# Side-chain recognition between a minibinder and a tail terminator

The target was the tail terminator from Caudoviricetes.

Target sequence: MTVQIIVPNDAEQAVIDELEARGYADAATIIPETKPQLFFRVLSVGGTQRDLVTDTPTMTIETFATLESTASQTANLVVGLLQAAARSGRMGGVPCYGLQVVSLPQNYPLPSVPTHKRYITTIAPALRRAVVNL

Starting minibinder: NQLLINFFEQRLEFLEEQIERLENAPPEASEEERAEFKSAMENIREDFEELLQYSPSFEPLAPVFGDPNREVSVADLKELARLIREAIARLAQ

Co-folded model of the target and the binder:
């Protein structure tokens, strides 16, 4: 007997895929050992279930760049790009119904990565769940 | 009923955002704006199949949202929004 269950989608991968589609290929859930001049760490930090098939994960997007102006300007562009993705109804191929910007980019250096400036953005996209057949 | 109301409300919010953008759009849409609208309509069409499973009241709009060759108008979107609002109202009673 096959059973269908409805589970949270991979929100981190959804945002990473959207950044890649928009030309920002150096996005991951970890800080790489070899650091490009511009890269991103995308982390899901909780959130809520909205309905039987939709979640609103709370996520941070850290924009790292060797130049502070690049980090700041790119972080602002990322907010706009992710808002445009939500308007189009998709986040990295996952159906998306909206985006809350919980926090605009914050200038927040990370002492363990002194070569780069860091801006932190907090968002909550409304993402459709995945169907899994067991 | 609250989870189903949440489902309808999330889709209604998305739909109303699209209606507002179309009503406030400048006369000449850019390539990017057209692509965004097309993608949003694909999302709405996918949801429409699920809406039909919840209520036959959506059936009159099947010729619009069920036909990928049929252009969706602002009036069509407004009618869908009206039907979703009615569905929410029935569930809230």
């Amino acid at each position: 007997m096959t059973v269908q269950i409805i589970v949270p989608n991979d929100a981190e991968q959804a945002v990473i895929d959207e950044l890649e589609a928009r030309g920002y290929a150096d996005a991951a859930t970890i800080i790489p050992e070899t650091k490009p001049q511009l890269f991103f760490r995308v982390l899901s930090v909780g959130g809520t279930q909205r309905d039987l098939v939709t979640d609103t994960p709370t996520m941070t997007i850290e924009t790292f760049a060797t130049l502070e102006s690049t980090a700041s300007q790119t972080a602002n562009l990322v907010v706009g790009l992710l808002q445009a993705a939500a308007r189009s109804g998709r986040m990295g191929g996952v159906p998306c119904y909206g985006l809350q910007v919980v926090s605009l980019p914050q200038n927040y250096p990370l002492p363990s990565v002194p070569t780069h400036k860091r801006y932190i953005t907090t968002i909550a996209p409304a993402l459709r769940r995945a169907v899994v057949n067991l | 009923n609250q989870l189903l109301i949440n489902f309808f409300e999330q889709r209604l919010e998305f739909l109303e955002e699209q209606i507002e953008r179309l009503e406030n759009a400048p006369p000449e849409a850019s390539e990017e704006e057209r692509a965004e609208f097309k993608s949003a309509m694909e999302n709405i069409r996918e949801d429409f199949e699920e809406l039909l499973q919840y209520s036959p009241s959506f059936e009159p709009l099947a010729p619009v949202f069920g036909d990928p060759n049929r252009e969706v108008s602002v009036a069509d979107l407004k009618e869908l929004a009206r039907l979703i609002r009615e569905a929410i109202a029935r569930l809230a009673q």

All structures here were predicted, and every judgement of binding was computed from them rather than measured.

## Helix 1 and its neighbours on helix 2

The first step was R11S/E36D. On helix 1, binder R11 had formed a salt bridge with target D51 and hydrogen bonds with T54 and Y97; on helix 2, binder E36 had paired with target R87. The variant ranked far worse than the start and could not be placed reliably on the target. Serine was probably too short to replace the arginine's network, although shortening the acid may also have mattered.

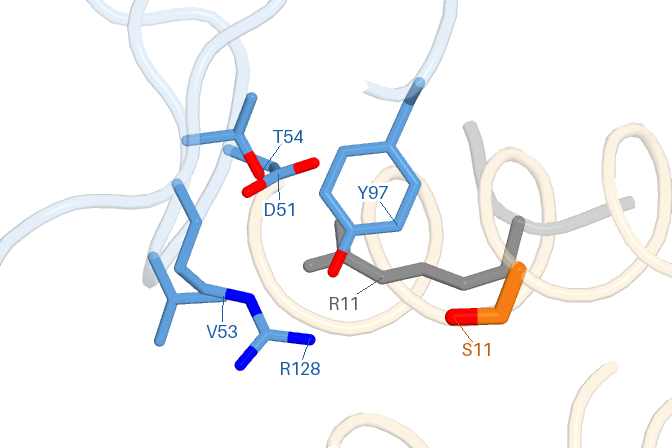
Binder change R11S, with the old side chain in gray, the new one in orange, and target D51, V53, T54, Y97 and R128 in blue. Only one of the repeated predictions is pictured each time, with dashes for its possible hydrogen bonds; the description keeps to bonds found in a majority of the models.

F7L/E9K altered binder F7, which lay against target D51 and V53, and binder E9, which only grazed target R50. The pair scored below the starting design. Its binding position was uncertain, but leucine may have covered less surface than the ring, or lysine may have been repelled by the target arginine.

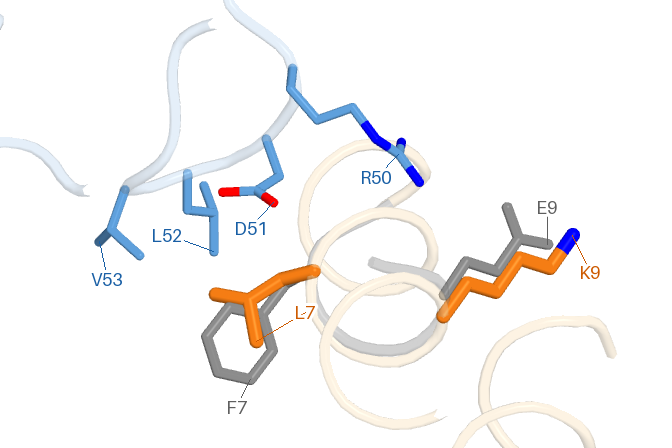
F7L/E9K beside target R50, D51, L52 and V53.

N6F/R21F put two aromatic rings on helix 1. Binder N6 had hydrogen-bonded to the backbone of target R50, while binder R21 had rested against target R87 despite their like charges. The changes were expected to reduce affinity greatly, and no dependable complex emerged. A phenyl ring cannot supply the asparagine's hydrogen bond, which offered one possible explanation.

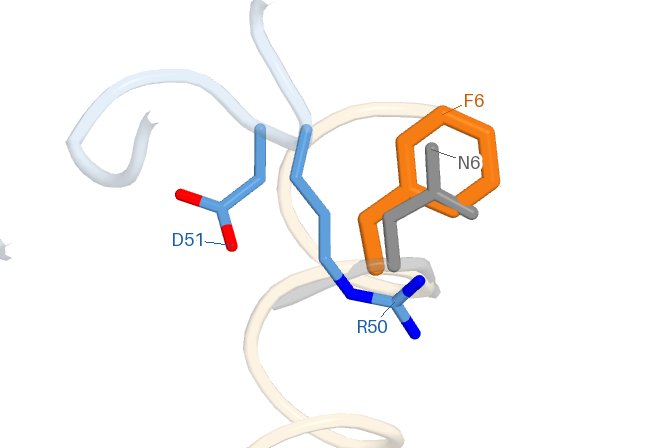
N6F laid onto the earlier design's pose, near target R50 and D51.

In F14Y/E36F, the replaced binder residues were F14, which sat against target G89 and Y97, and E36, the partner of target R87. The modelled interface deteriorated. The tyrosine touched target Y97 but no longer G89, and the phenylalanine met target R87 and S88 without a salt bridge. Binder R11 and Q18 lost hydrogen bonds to target Y97 and R87, respectively, while contacts appeared at target R90 and L52, suggesting a shift into a poorer fit.

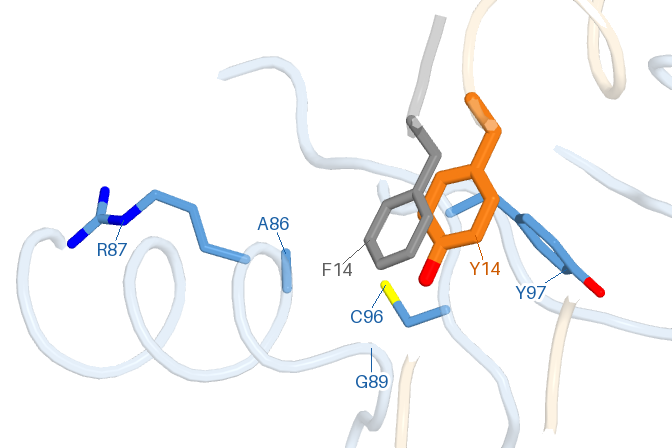
F14Y among target A86, R87, G89, C96 and Y97.

F7L/N43E changed the ring covering target D51 and V53 together with binder N43, whose amide reached from helix 2 to the backbone of target G89 and C96. It scored far below the start, which remained the best design so far. The model gave no trustworthy pose; losing the ring and bringing a charge near backbone carbonyls were both plausible costs.

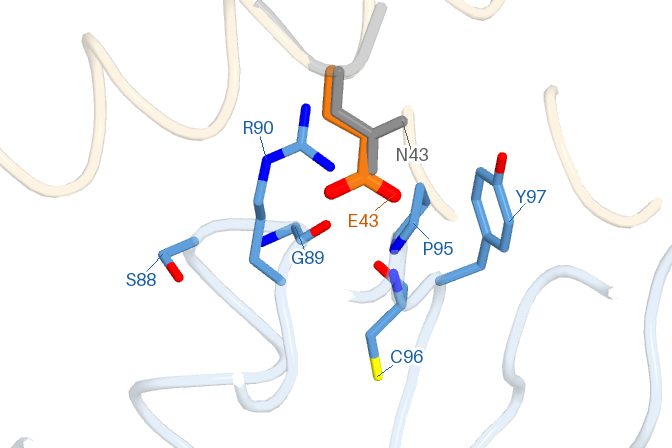
N43E overlaid on the earlier pose, with target G89, R90, C96 and Y97.

L3E/Q10L exchanged polar and nonpolar character along helix 1. Binder L3 had touched target D51 and L52, and binder Q10 had hydrogen-bonded to target R50 while leaning on Y97. The modelled interface improved greatly, and both changes were carried forward. Binder E3 retained only the contact with target L52, whereas binder L10 nestled among target R50, T54, Y97 and A126. Leucine probably suited this patch of methyl groups, aromatic ring and arginine stem better than an amide had, though neither change was tested alone.

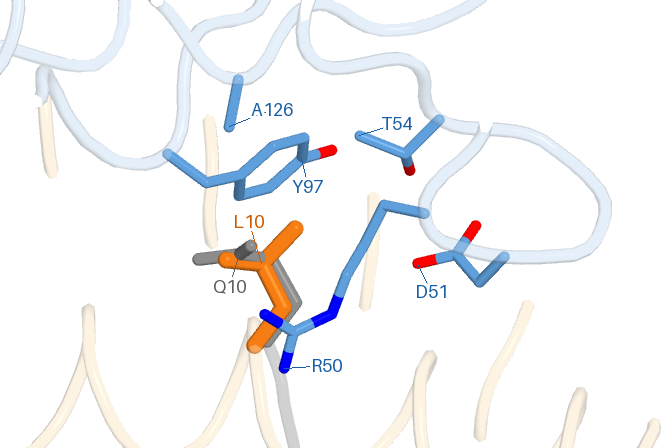
Q10L with target R50, D51, T54, Y97 and A126.

## The target loops around G89 and V53

F7H/N43H placed histidine at binder F7, over target D51 and V53, and at binder N43, beside target G89, C96 and Y97. The result ranked far worse than the best design so far and lacked a credible docking position. Imidazole may have been too polar for the first site or the wrong shape for the second.

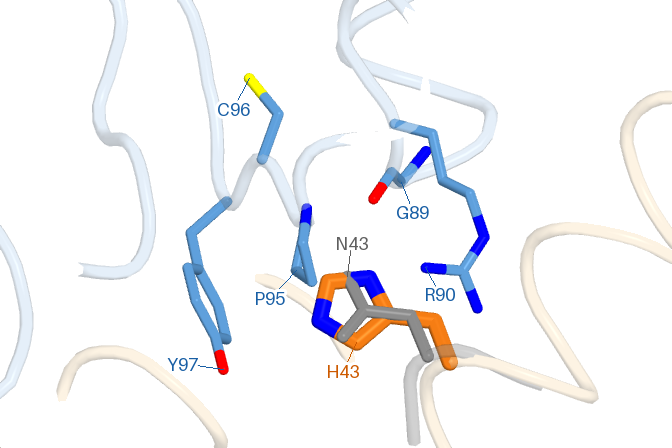
N43H near target G89, R90, P95, C96 and Y97.

E9Q/N43D removed a charge from binder E9, at the fringe of target R50, and added one where binder N43 bonded to the target backbone. A large reduction in affinity was expected. Binder Q9 remained peripheral, but D43 gave up the backbone bonds for a salt bridge with target R90, and binder R11 lost its hydrogen bond to target Y97. The new ion pair apparently could not replace a neutral side chain seated against the loop.

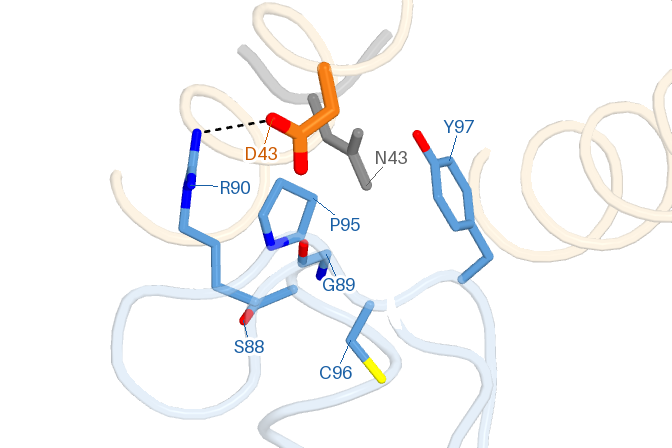
N43D with target S88, G89, R90, C96 and Y97.

S39V/E50S concerned helix 2, where binder S39 had hydrogen-bonded to the backbone of target S88 and binder E50 had paired with target R128. This step ranked worse. Valine rested on target R90, and the new serine found no lasting partner. Losing the polar links probably outweighed an added backbone hydrogen bond between binder N6 and target R50.

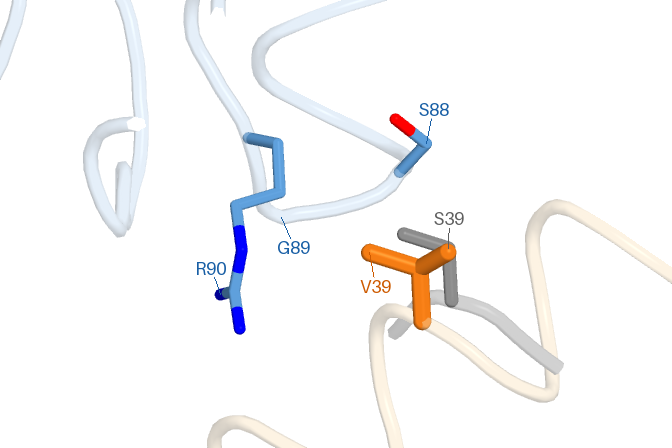
S39V beside target S88, G89 and R90.

F7I/R11M replaced neighbours one helical turn apart: binder F7, on target D51 and V53, and binder R11, linked to target D51, T54 and Y97. The variant scored far below the best design so far. No reliable contacts could be read, but methionine lacks arginine's charge and hydrogen-bond donors, and isoleucine lacks a flat face, so hydrophobic bulk alone seemed insufficient.

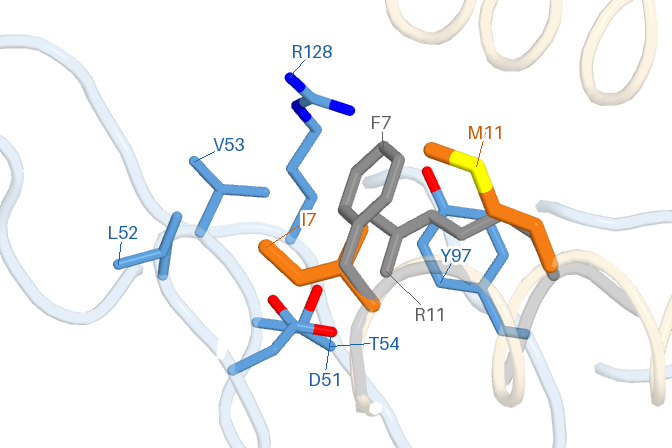
F7I/R11M laid onto the earlier pose, with target D51, V53, T54, Y97 and R128.

## The surroundings of target Y97

E17R/G66E reversed the charge of binder E17, which touched target R87 from helix 1, and replaced binder G66, which had no steady target contact on helix 3. The pair was expected to enhance affinity and was kept. Binder R17 now hydrogen-bonded to the backbone of target Y97, while binder E66 remained unengaged. Arginine's long reach was the likelier benefit, though an indirect effect of the glutamate could not be excluded.

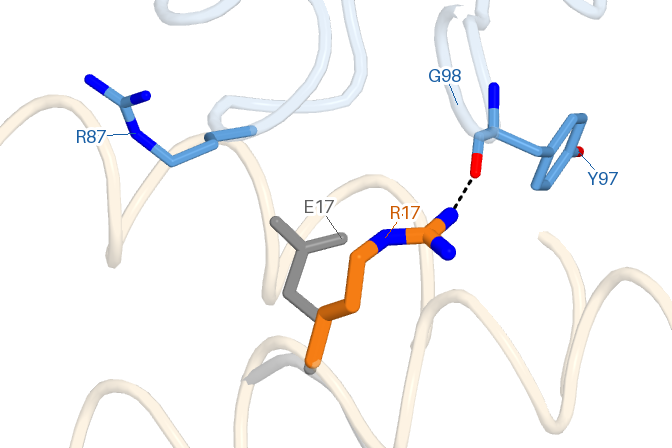
E17R with target R87, Y97 and G98.

F37I/D47S changed two positions on helix 2. Binder F37 had made no lasting target contact, whereas D47 had hydrogen-bonded to target Y97 and formed a salt bridge with R128. The variant scored above its parent and became the best design so far. Binder I37 stayed off the interface and S47 merely brushed target Y97. Binder N6 gained a backbone hydrogen bond to target R50, and binder R21 approached the like-charged target R87. These contacts did not readily explain the gain.

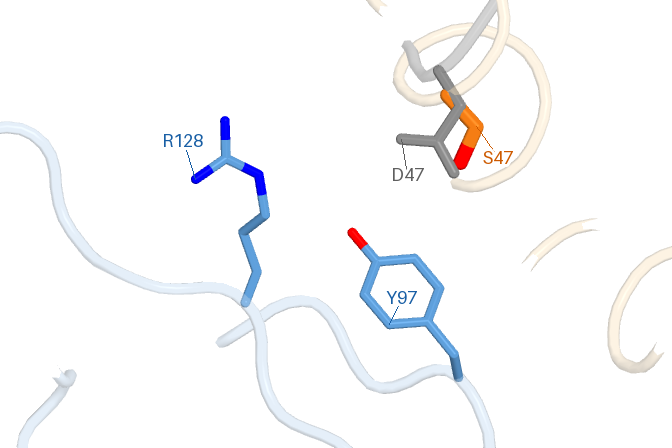
D47S beside target Y97 and R128.

F14Y/R21Y introduced tyrosines at binder F14, against target G89 and Y97, and binder R21, close to target R87. It ranked far worse, with no convincing placement. Any relief of charge repulsion was evidently not enough. As in the earlier F14Y variant, the added hydroxyl may have fitted poorly, though a ring at binder position 21 was also suspect.

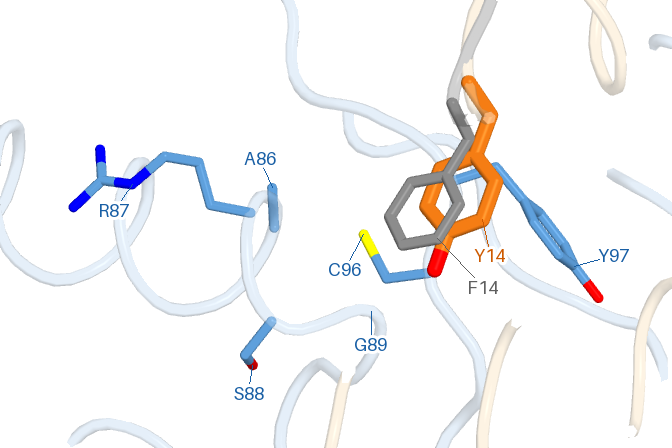
F14Y superimposed on the earlier pose, among target A86, R87, G89 and Y97.

E3Y/N43F enlarged binder E3, which touched target L52, and binder N43, which by then hydrogen-bonded to the backbone of target G89 and lay against Y97. The modelled interface deteriorated sharply. The tyrosine spread over target R50, D51 and L52, and the phenylalanine over target G89, P95 and Y97. Although binder E13 gained a salt bridge to target R50, binder N6 lost its backbone bond to that residue and binder R11 its bond to target T54. The rings may have won packing by displacing well-aligned polar groups.

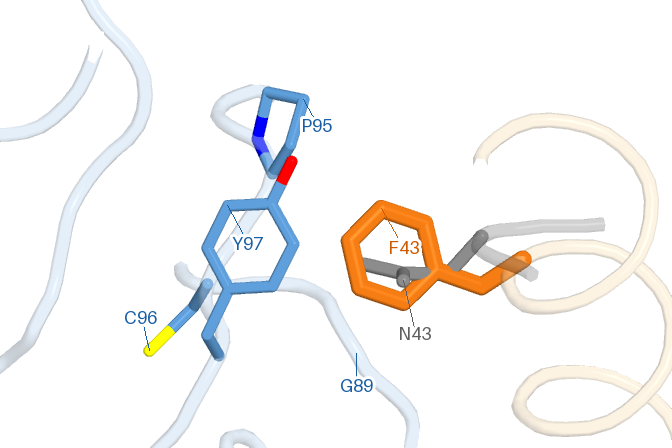
N43F with target G89, P95, C96 and Y97.

N43L/L51M replaced the same asparagine beside target G89, along with binder L51, a helix 2 residue without a steady target partner. It scored about level with the best design so far and was not kept. Binder M51 stayed out of contact, while L43 lost the hydrogen bond but still fitted against target G89 and Y97. Binder A40 gained packing with target S88, and binder S47 a hydrogen bond to target Y97, perhaps compensating.

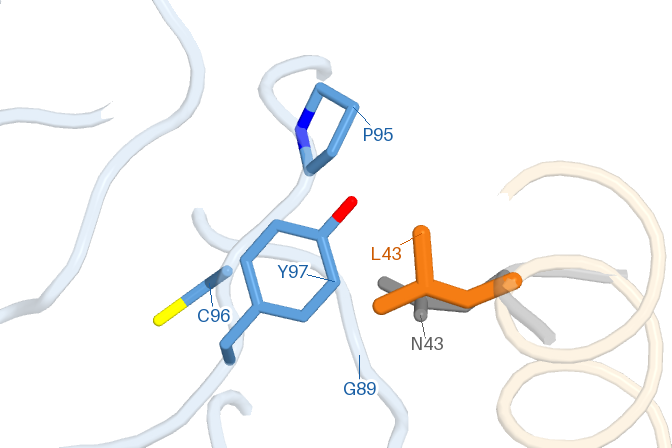
N43L near target G89, P95, C96 and Y97.

N43L/E46Y combined that leucine with a change at binder E46, the salt-bridge partner of target R90. The ranking was essentially unchanged, and neither change was retained. Leucine again met target G89 and Y97, while tyrosine lay against target R128 and hydrogen-bonded to it. Gains and losses seemed to cancel; target Y97, for example, acquired a hydrogen bond with binder S47 but lost the one with binder R11.

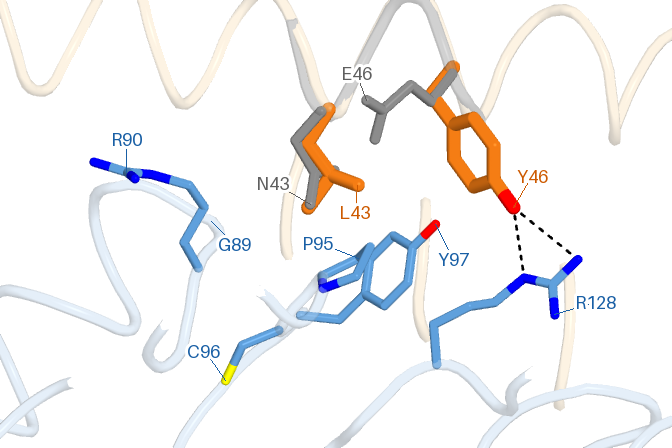
N43L/E46Y with target G89, R90, Y97 and R128.

## The flanks at target R50 and S88

N6L/A40Q altered binder N6, which was hydrogen-bonded to target R50, and binder A40, whose backbone bonded to that of target S88. The step was expected to reduce affinity substantially and left the binding geometry unresolved. Leucine could not reproduce the amide's hydrogen bonding, and glutamine may have crowded a close approach between backbones.

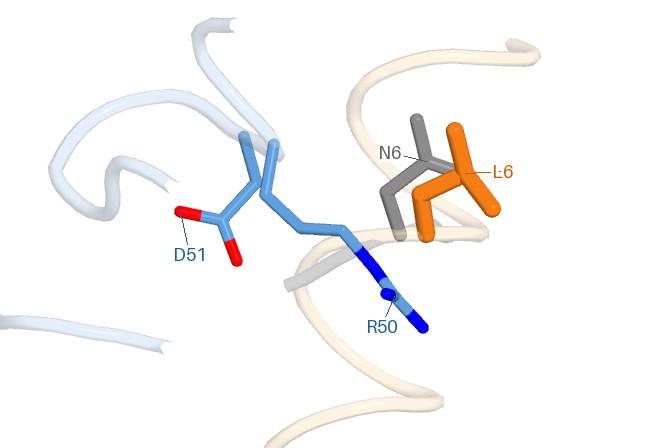
N6L beside target R50 and D51.

E3Y/F14Q added a ring at binder E3, next to target L52, and removed the one that binder F14 laid against target G89 and Y97. It scored far below the best design so far, without a dependable pose. A flexible amide was probably a poor substitute for the phenyl ring, although E3Y had also appeared in another poorly ranked variant.

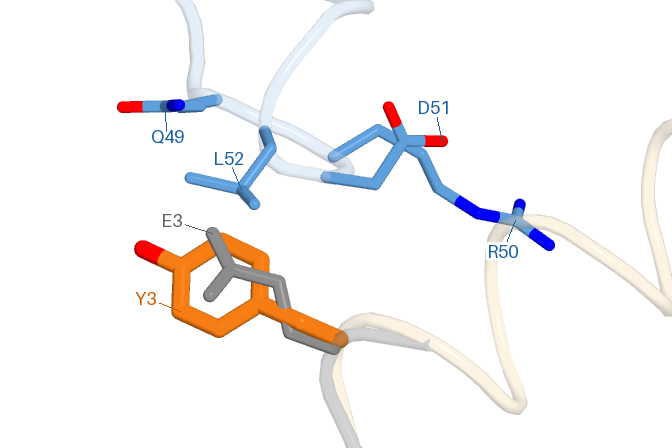
E3Y laid onto the earlier pose, with target Q49, R50, D51 and L52.

## The interface as a whole

The best design overall carried L3E/Q10L/E17R/F37I/D47S/G66E. It ranked far better than the start, and its interface was predicted with confidence.

Final sequence: NQELINFFELRLEFLERQIERLENAPPEASEEERAEIKSAMENIRESFEELLQYSPSFEPLAPVFEDPNREVSVADLKELARLIREAIARLAQ

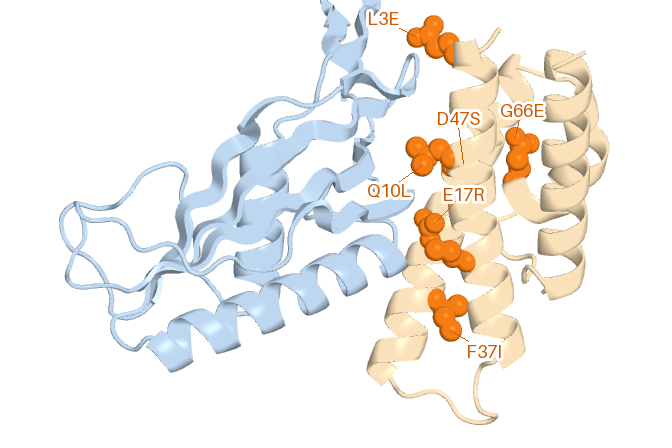
The whole final complex, with the target in pale blue, the binder in pale orange and the side chains that differ from the start as orange spheres.

The predictions favored a binder whose first two helices gathered around target Y97. On helix 1, this meant leucine at position 10 for the patch at target T54 and A126, phenylalanines at binder positions 7 and 14, and binder R11 to link target D51, T54 and Y97. Binder N6 and R17 supplied hydrogen bonds to the target backbone on either side.

On helix 2, the favored design kept small residues, S39 and A40, against target S88, and acids, binder E46 and E50, opposite target R90 and R128, although E46 appeared replaceable. Binder position 43 accepted neutral, medium-sized asparagine or leucine, and position 47 did not need a salt bridge.

The predictions disfavored variants with acids or rings at binder position 43, rings at 3 or 21, nonpolar residues at 6, or the tested replacements of F7, R11, F14 and E36. Because changes came in pairs, each of these preferences remained an inference. Overall, the models favored close nonpolar fit with well-placed hydrogen bonds over added bulk or ion pairs alone.